# Designing a minibinder for a GTA-like protein

The target is a gene transfer agent (GTA)-like protein from Nitrobacteraceae.

Target sequence: MSAAHTAFFGDAEYTFRLTPALIVELEQKCGPIGLICHRVFNRQFAQSDISETIRLGLIGGGTDPKRAASLIAAYVADRPFAETWPIAAKTLERAWFGAPTHEEAKTT

Starting minibinder: SSSSFAIAVLIAMIQSFAQEADELLSDPEEINRLTLEDIEDIEFRIDRYYSSSSAIDDEELRESFQERLEYYRRIAEQLKEAKEQ

Backbone model:
Amino acid sequence: MSAAHTAFFGDAEYTFRLTPALIVELEQKCGPIGLICHRVFNRQFAQSDISETIRLGLIGGGTDPKRAASLIAAYVADRPFAETWPIAAKTLERAWFGAPTHEEAKTT
Amino acid sequence: SSSSFAIAVLIAMIQSFAQEADELLSDPEEINRLTLEDIEDIEFRIDRYYSSSSAIDDEELRESFQERLEYYRRIAEQLKEAKEQ
């Protein structure tokens, strides 16, 4: 199950979330999700691994798709990877583990 | 196998998290901007990485990661306590 990541991106705070359907879309563009994670966390990513993760994350977080495309054009294409990589990485991390909770340790 | 690859991804993620943590700890302005919710989220991430690290077969690497995560955990608890004043 996907989880949301909220962070400052470009000029405001945005929410990034990869739903199961959006992961399928990401995979159509960038290959299997496991390989995307492997590339991104090993700093061996393609530009599209970053841009598509962020774009689809924005859509899953509630941003209108047309606006998401505009934000990518403005703030991913025109920004250093030092700024954009962390957004993609944390979006993928949340998808890897699921939603954060303060009750992760379970009582039995 | 797929579990070996998943462990390789996990190792990369813990290393990346440690780099993120070290950068944060070197930036007092960013530390001051953390909310209680941010710190609790960081604690949650630490706990997930710590729990997941048990799957790492390399004992020295696993113990090194766990020691580092325990260090970050103690700092997060101190920051959280400061915010709850």

All structures and binding effects described here are computed predictions, not measurements.

## Step 1: E40N, R45K, R48E

Predicted binding was far weaker, and the model found no reliable pose. In the binder's third helix, Arg45 had paired with target Glu93, while Arg48 had paired with target Glu104 and hydrogen-bonded to the backbone of Phe97, Gly98 and Ala99. Reversing the charge at 48 may have introduced repulsion. Binder Glu40 had made no lasting contact.

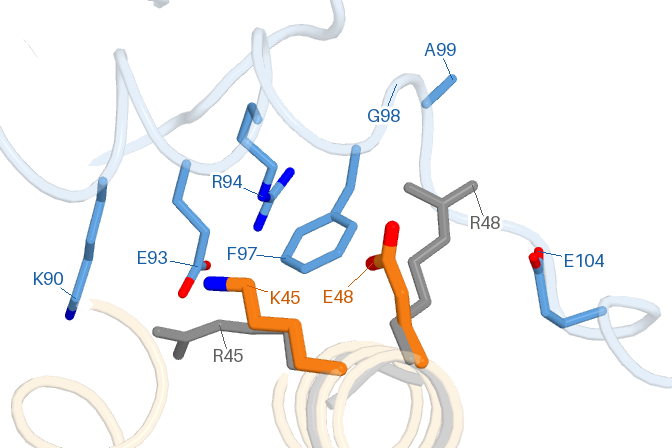
R48E and R45K, overlaid on the earlier pose near target Glu93, Phe97 and Glu104, with old side chains gray, new ones orange and target residues blue. In every panel, a dashed line is a polar contact in that particular model; the text goes by what most predictions agree on, which may be fewer bonds.

## Step 2: F5H, M13L, F44Y, S52A

The predicted effect was strongly negative, leaving the binder without a dependable placement. In its first helix, Phe5 had covered target Gly34, Leu35 and His38, and Met13 had lain against target Phe41, Glu93 and Trp96. Binder Phe44 had met target Pro100 and Glu104, while Ser52 only grazed target Phe97. Disturbing several nonpolar contacts together plausibly caused the loss.

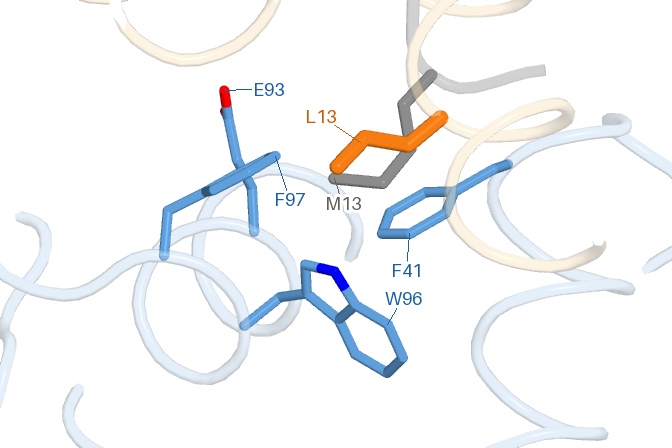
M13L beside target Phe41, Glu93, Trp96 and Phe97.

## Step 3: Q19D, R48K, S51E

Predicted binding was essentially unchanged, so the starting design remained the incumbent. Binder Asp19 replaced a hydrogen bond to target Arg43 with a salt bridge. Lys48 kept contact with target Phe97 but gave up arginine's backbone hydrogen bonds and its pairing with Glu104. Position 51 stayed free of the target. Gains and losses may have cancelled.

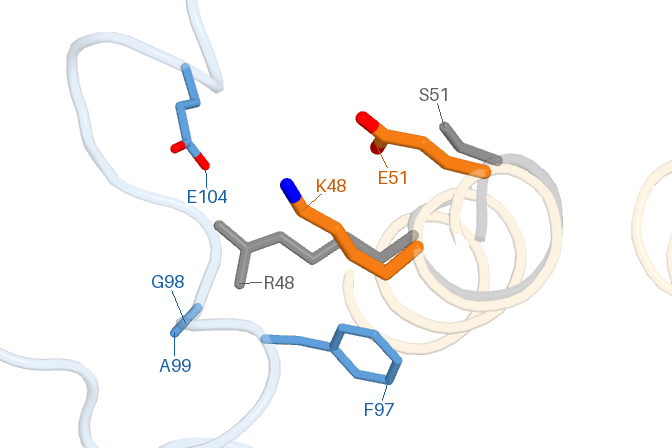
R48K and S51E, with target Phe97, Gly98, Ala99 and Glu104.

## Step 4: V9S, M13L, E20D, R45N

These swaps made predicted binding much weaker, and no trustworthy complex emerged. Binder Val9 had rested against target His38 and Trp96, a surface that small, polar serine probably covers poorly. Binder Met13 changed too, and the salt bridges from Glu20 to target Lys90 and Arg45 to target Glu93 were put at risk.

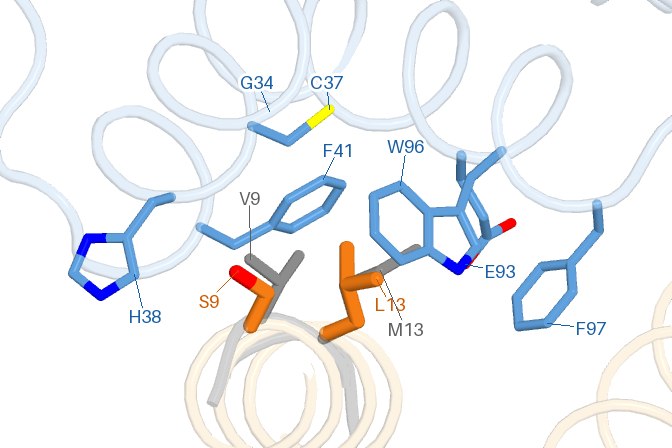
M13L and V9S, overlaid on the earlier pose near target His38, Phe41 and Trp96.

## Step 5: R48W, Y49D

The pair had a large negative predicted effect, with the pose left uncertain. Binder Tyr49 had hydrogen-bonded to target Glu93 and leaned on Phe97. Aspartate would remove that ring and bring negative charge toward Glu93, while tryptophan at 48 could not reproduce arginine's salt bridge.

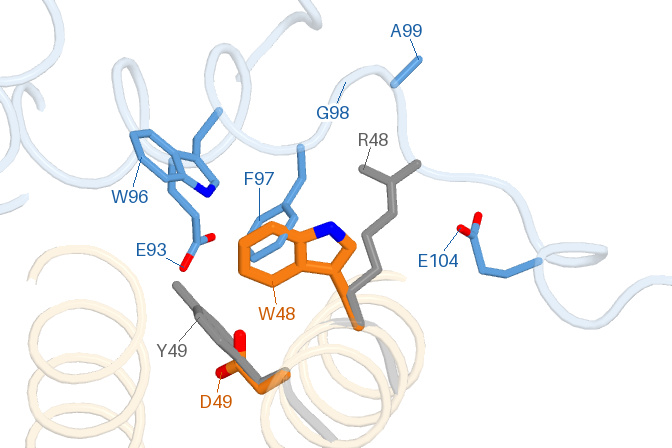
R48W and Y49D, overlaid on the earlier pose near target Glu93, Phe97 and Glu104.

## Step 6: V9I, F44W

Predicted binding was stronger, and this design became the incumbent. Binder Ile9 retained target His38 and Trp96 and also reached Gly34. Trp44 lay against target Arg94 and Phe97, whereas phenylalanine had touched Pro100 and Glu104. Binder Arg48 lost its links to target Gly98, Ala99 and Glu104, so the larger hydrophobic side chains apparently more than compensated.

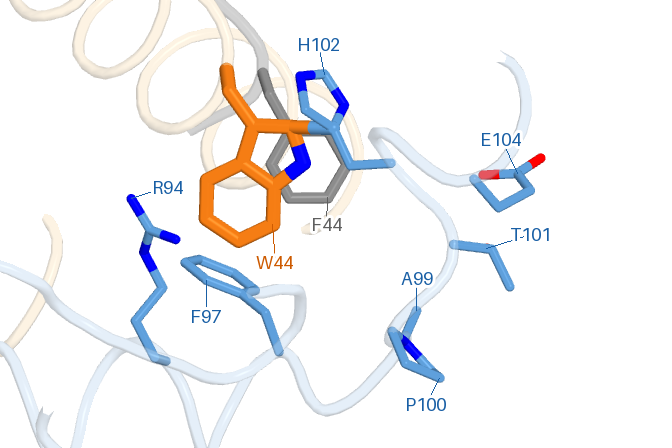
F44W with target Arg94, Phe97, Pro100 and Glu104.

## Step 7: A12G, S16F, R48K, E84L

The predicted effect was positive, and all four swaps were carried forward. Binder Ser16 had hydrogen-bonded to target Arg43; phenylalanine instead spread across target Phe41, Trp85, Pro86, Ala89 and Lys90. That largely nonpolar patch is the likeliest source of the gain, though the swap was not isolated. Binder Gly12 loosened contact with target Phe41, Lys48 still touched target Phe97 without the backbone hydrogen bond, and Leu84 lay outside the interface.

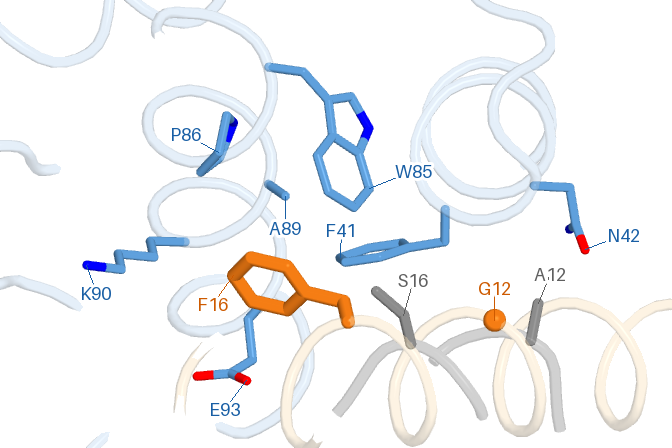
S16F and A12G near target Phe41, Trp85, Pro86, Ala89 and Lys90.

## Step 8: A8V, D41E, K48R, Y49N

Predicted binding became far weaker. Binder Val8 settled against target His38, Glu41 preserved the salt bridge to target Arg94, and Arg48 stayed on target Phe97. Asn49 also touched Phe97 but lost tyrosine's hydrogen bond and packing with target Glu93, making it the leading suspect.

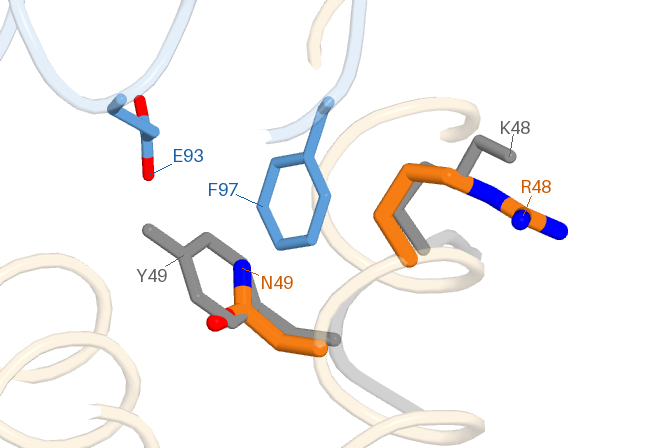
Y49N and K48R beside target Glu93 and Phe97.

## Step 9: I9S, D41N, R45N, K48Y

A large negative predicted effect followed, and the binder could not be placed reliably. Serine removed the bulk that binder Ile9 had set against target Cys37, His38 and Trp96. The neutral asparagines could not maintain salt bridges to target Arg94 and Glu93, and the side chain at 48, facing target Phe97, changed as well. Any of these could have contributed.

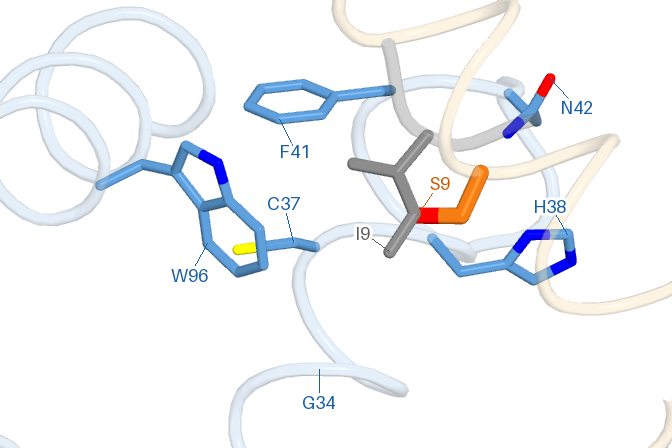
I9S near target Cys37, His38 and Trp96.

## Step 10: M13Y, E20S, R45L

Much weaker binding was predicted, without a credible pose. Binder Met13 had fitted among target Phe41, Glu93, Trp96 and Phe97, where a rigid tyrosine ring may be awkward. Leucine at 45 removed the charge that paired with Glu93. Binder Glu20 had by now only brushed target Pro86 and Lys90.

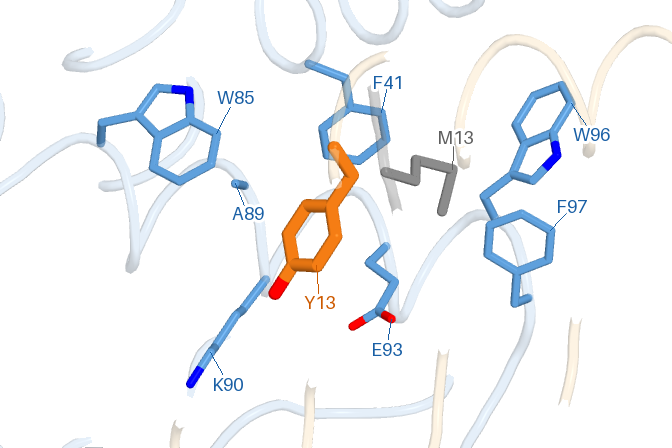
M13Y among target Phe41, Glu93, Trp96 and Phe97.

## Step 11: F16L, Q19R, R45F, K48F

The predicted effect was sharply negative, and the binding geometry was unresolved. Leucine at 16 probably covered less of the patch around target Trp85. Binder Gln19 had hydrogen-bonded to target Arg43, which an arginine might repel. The new phenylalanines removed the charged partner of target Glu93 and the lysine beside target Phe97.

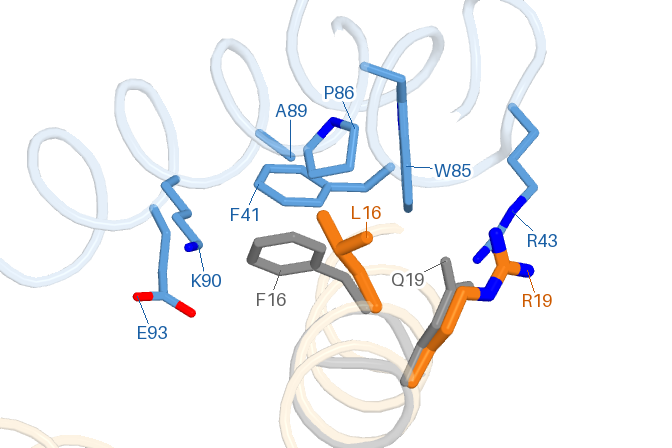
F16L and Q19R, overlaid on the earlier pose near target Phe41, Arg43 and Trp85.

## Step 12: F5K, A8K, F16G, K48L

Predicted binding was far weaker, with no convincing arrangement of the chains. The binder lost the rings at 5 and 16, which had covered the surfaces around target Leu35 and Trp85. That probably mattered more than replacing Ala8, only just within reach of target His38 and Asn42, or Lys48.

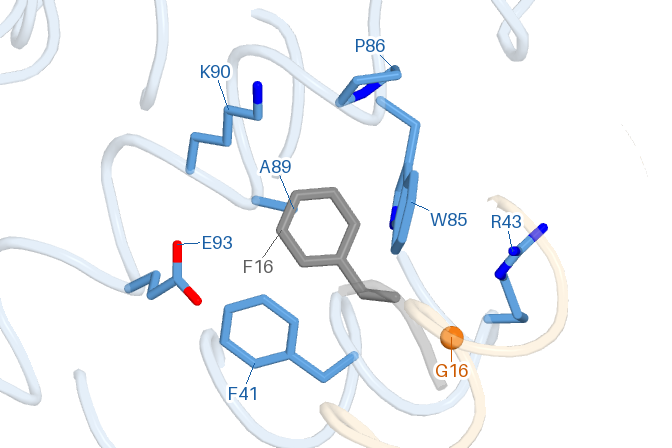
F16G near target Phe41, Trp85, Pro86 and Ala89.

## Step 13: M13L, F16M

Together these had a strongly negative predicted effect. Binder Leu13 kept the same target neighbors as methionine. Met16 touched target Trp85, Ala89 and Glu93 but let go of Phe41, Pro86 and Lys90, and binder Tyr49 no longer packed against Glu93. This suggested that position 16 needed a broad ring as well as hydrophobicity, although Leu13 may share the blame.

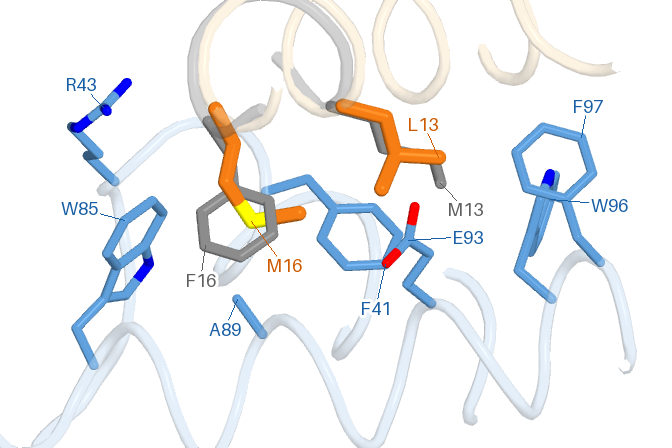
F16M and M13L near target Phe41, Trp85, Ala89 and Trp96.

## Step 14: F16R, K48M

Predicted binding was much weaker, and the pose was undetermined. Arginine at binder position 16 would put charge on a mostly nonpolar patch, near the like-charged target Lys90. That seems more disruptive than offering methionine to target Phe97, but the swaps were not separated.

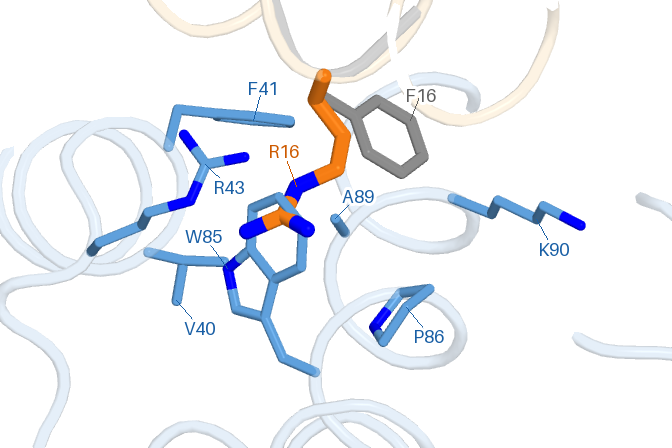
F16R, overlaid on the earlier pose near target Phe41, Trp85 and Lys90.

## Step 15: A8S, A21M, L69F

Stronger binding was predicted, and the three swaps entered the incumbent. Binder Ala8 had scarcely reached target His38 and Asn42, whereas serine's hydroxyl hydrogen-bonded to His38. Binder positions 21 and 69 made no steady target contact before or after. The new bond is the visible explanation, though effects on the binder's own fold remain possible.

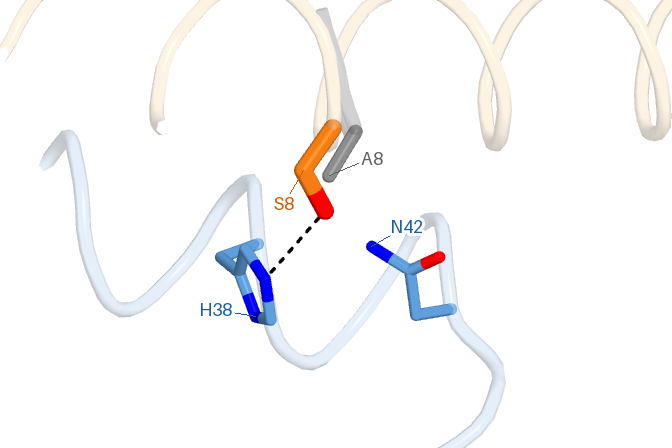
A8S beside target His38 and Asn42.

## Step 16: M13F, E40W, D41E

The predicted effect was large and negative. Binder Phe13 retained methionine's target partners, Trp40 newly reached target Pro100 and Glu104, and Glu41 kept its salt bridge to target Arg94 while adding Pro100. Only binder Gln19's hydrogen bond to target Arg43 disappeared. The contacts do not readily explain so large a loss.

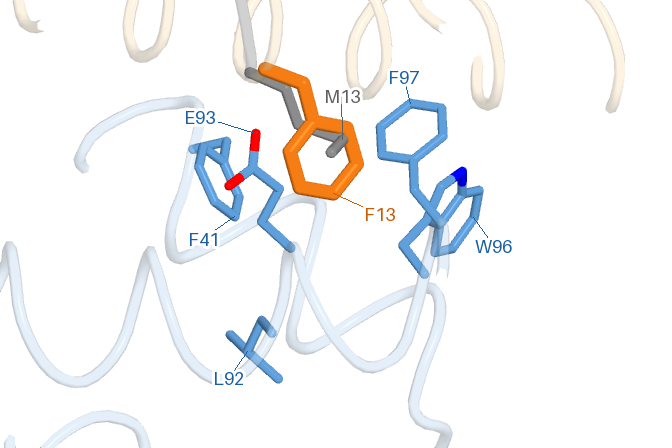
M13F among target Phe41, Glu93, Trp96 and Phe97.

## Step 17: S8N, M13G, E20K, R45M

Predicted binding was far weaker, and no reliable complex formed in the model. Glycine removed binder Met13's side chain from the target's aromatic cluster, and methionine at 45 could not form the salt bridge to target Glu93. Asn8 may also have disturbed the bond to target His38, while Lys20 brought like charge toward target Lys90.

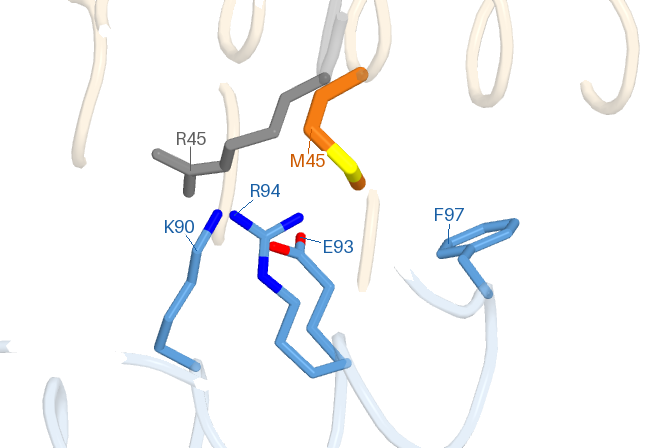
R45M near target Lys90, Glu93, Arg94 and Phe97.

## What this target wants from a binder

The best design came from step 15 and carried V9I, F44W, A12G, S16F, R48K, E84L, A8S, A21M and L69F. Its predicted binding was far stronger than the starting design's, with a confidently modelled interface.

Final sequence: SSSSFAISILIGMIQFFAQEMDELLSDPEEINRLTLEDIEDIEWRIDKYYSSSSAIDDEELRESFQERFEYYRRIAEQLKEAKLQ

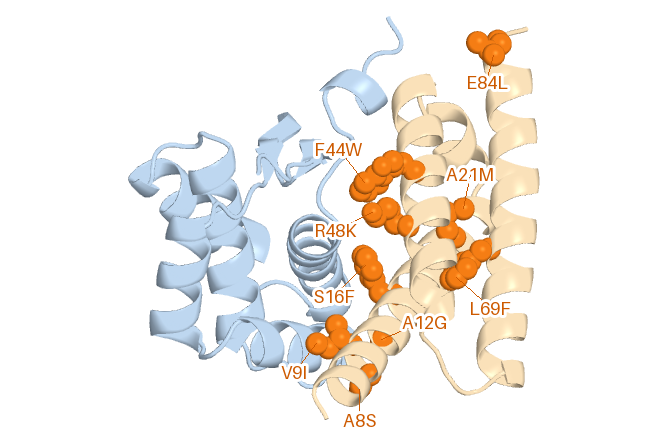
The final complex, with the target pale blue, the binder pale orange and side chains that differ from the start as orange spheres.

The predictions favor a hydrophobic face on the binder's first helix: Phe5 against target Leu35 and His38, Ile9 against Cys37, His38 and Trp96, flexible Met13 among Phe41, Trp96 and Phe97, and aromatic Phe16 over the Trp85 patch. Small, polar Ser8 and the longer Gln19 add hydrogen bonds to target His38 and Arg43.

On the third helix, they favor large aromatics: Trp44, which finally lay along target Phe97 to Pro100 and hydrogen-bonded to Glu104, and Tyr49 against Glu93 and Phe97. Acidic Asp41 and basic Arg45 complement target Arg94 and Glu93, while Lys48 lies against Phe97.

The predictions argue against small or charged residues on the hydrophobic face, and against replacing Met13, Phe16, Arg45 or Tyr49. Every variant that replaced one of these four fared much worse, although each carried other swaps, so the individual preferences remain inferences.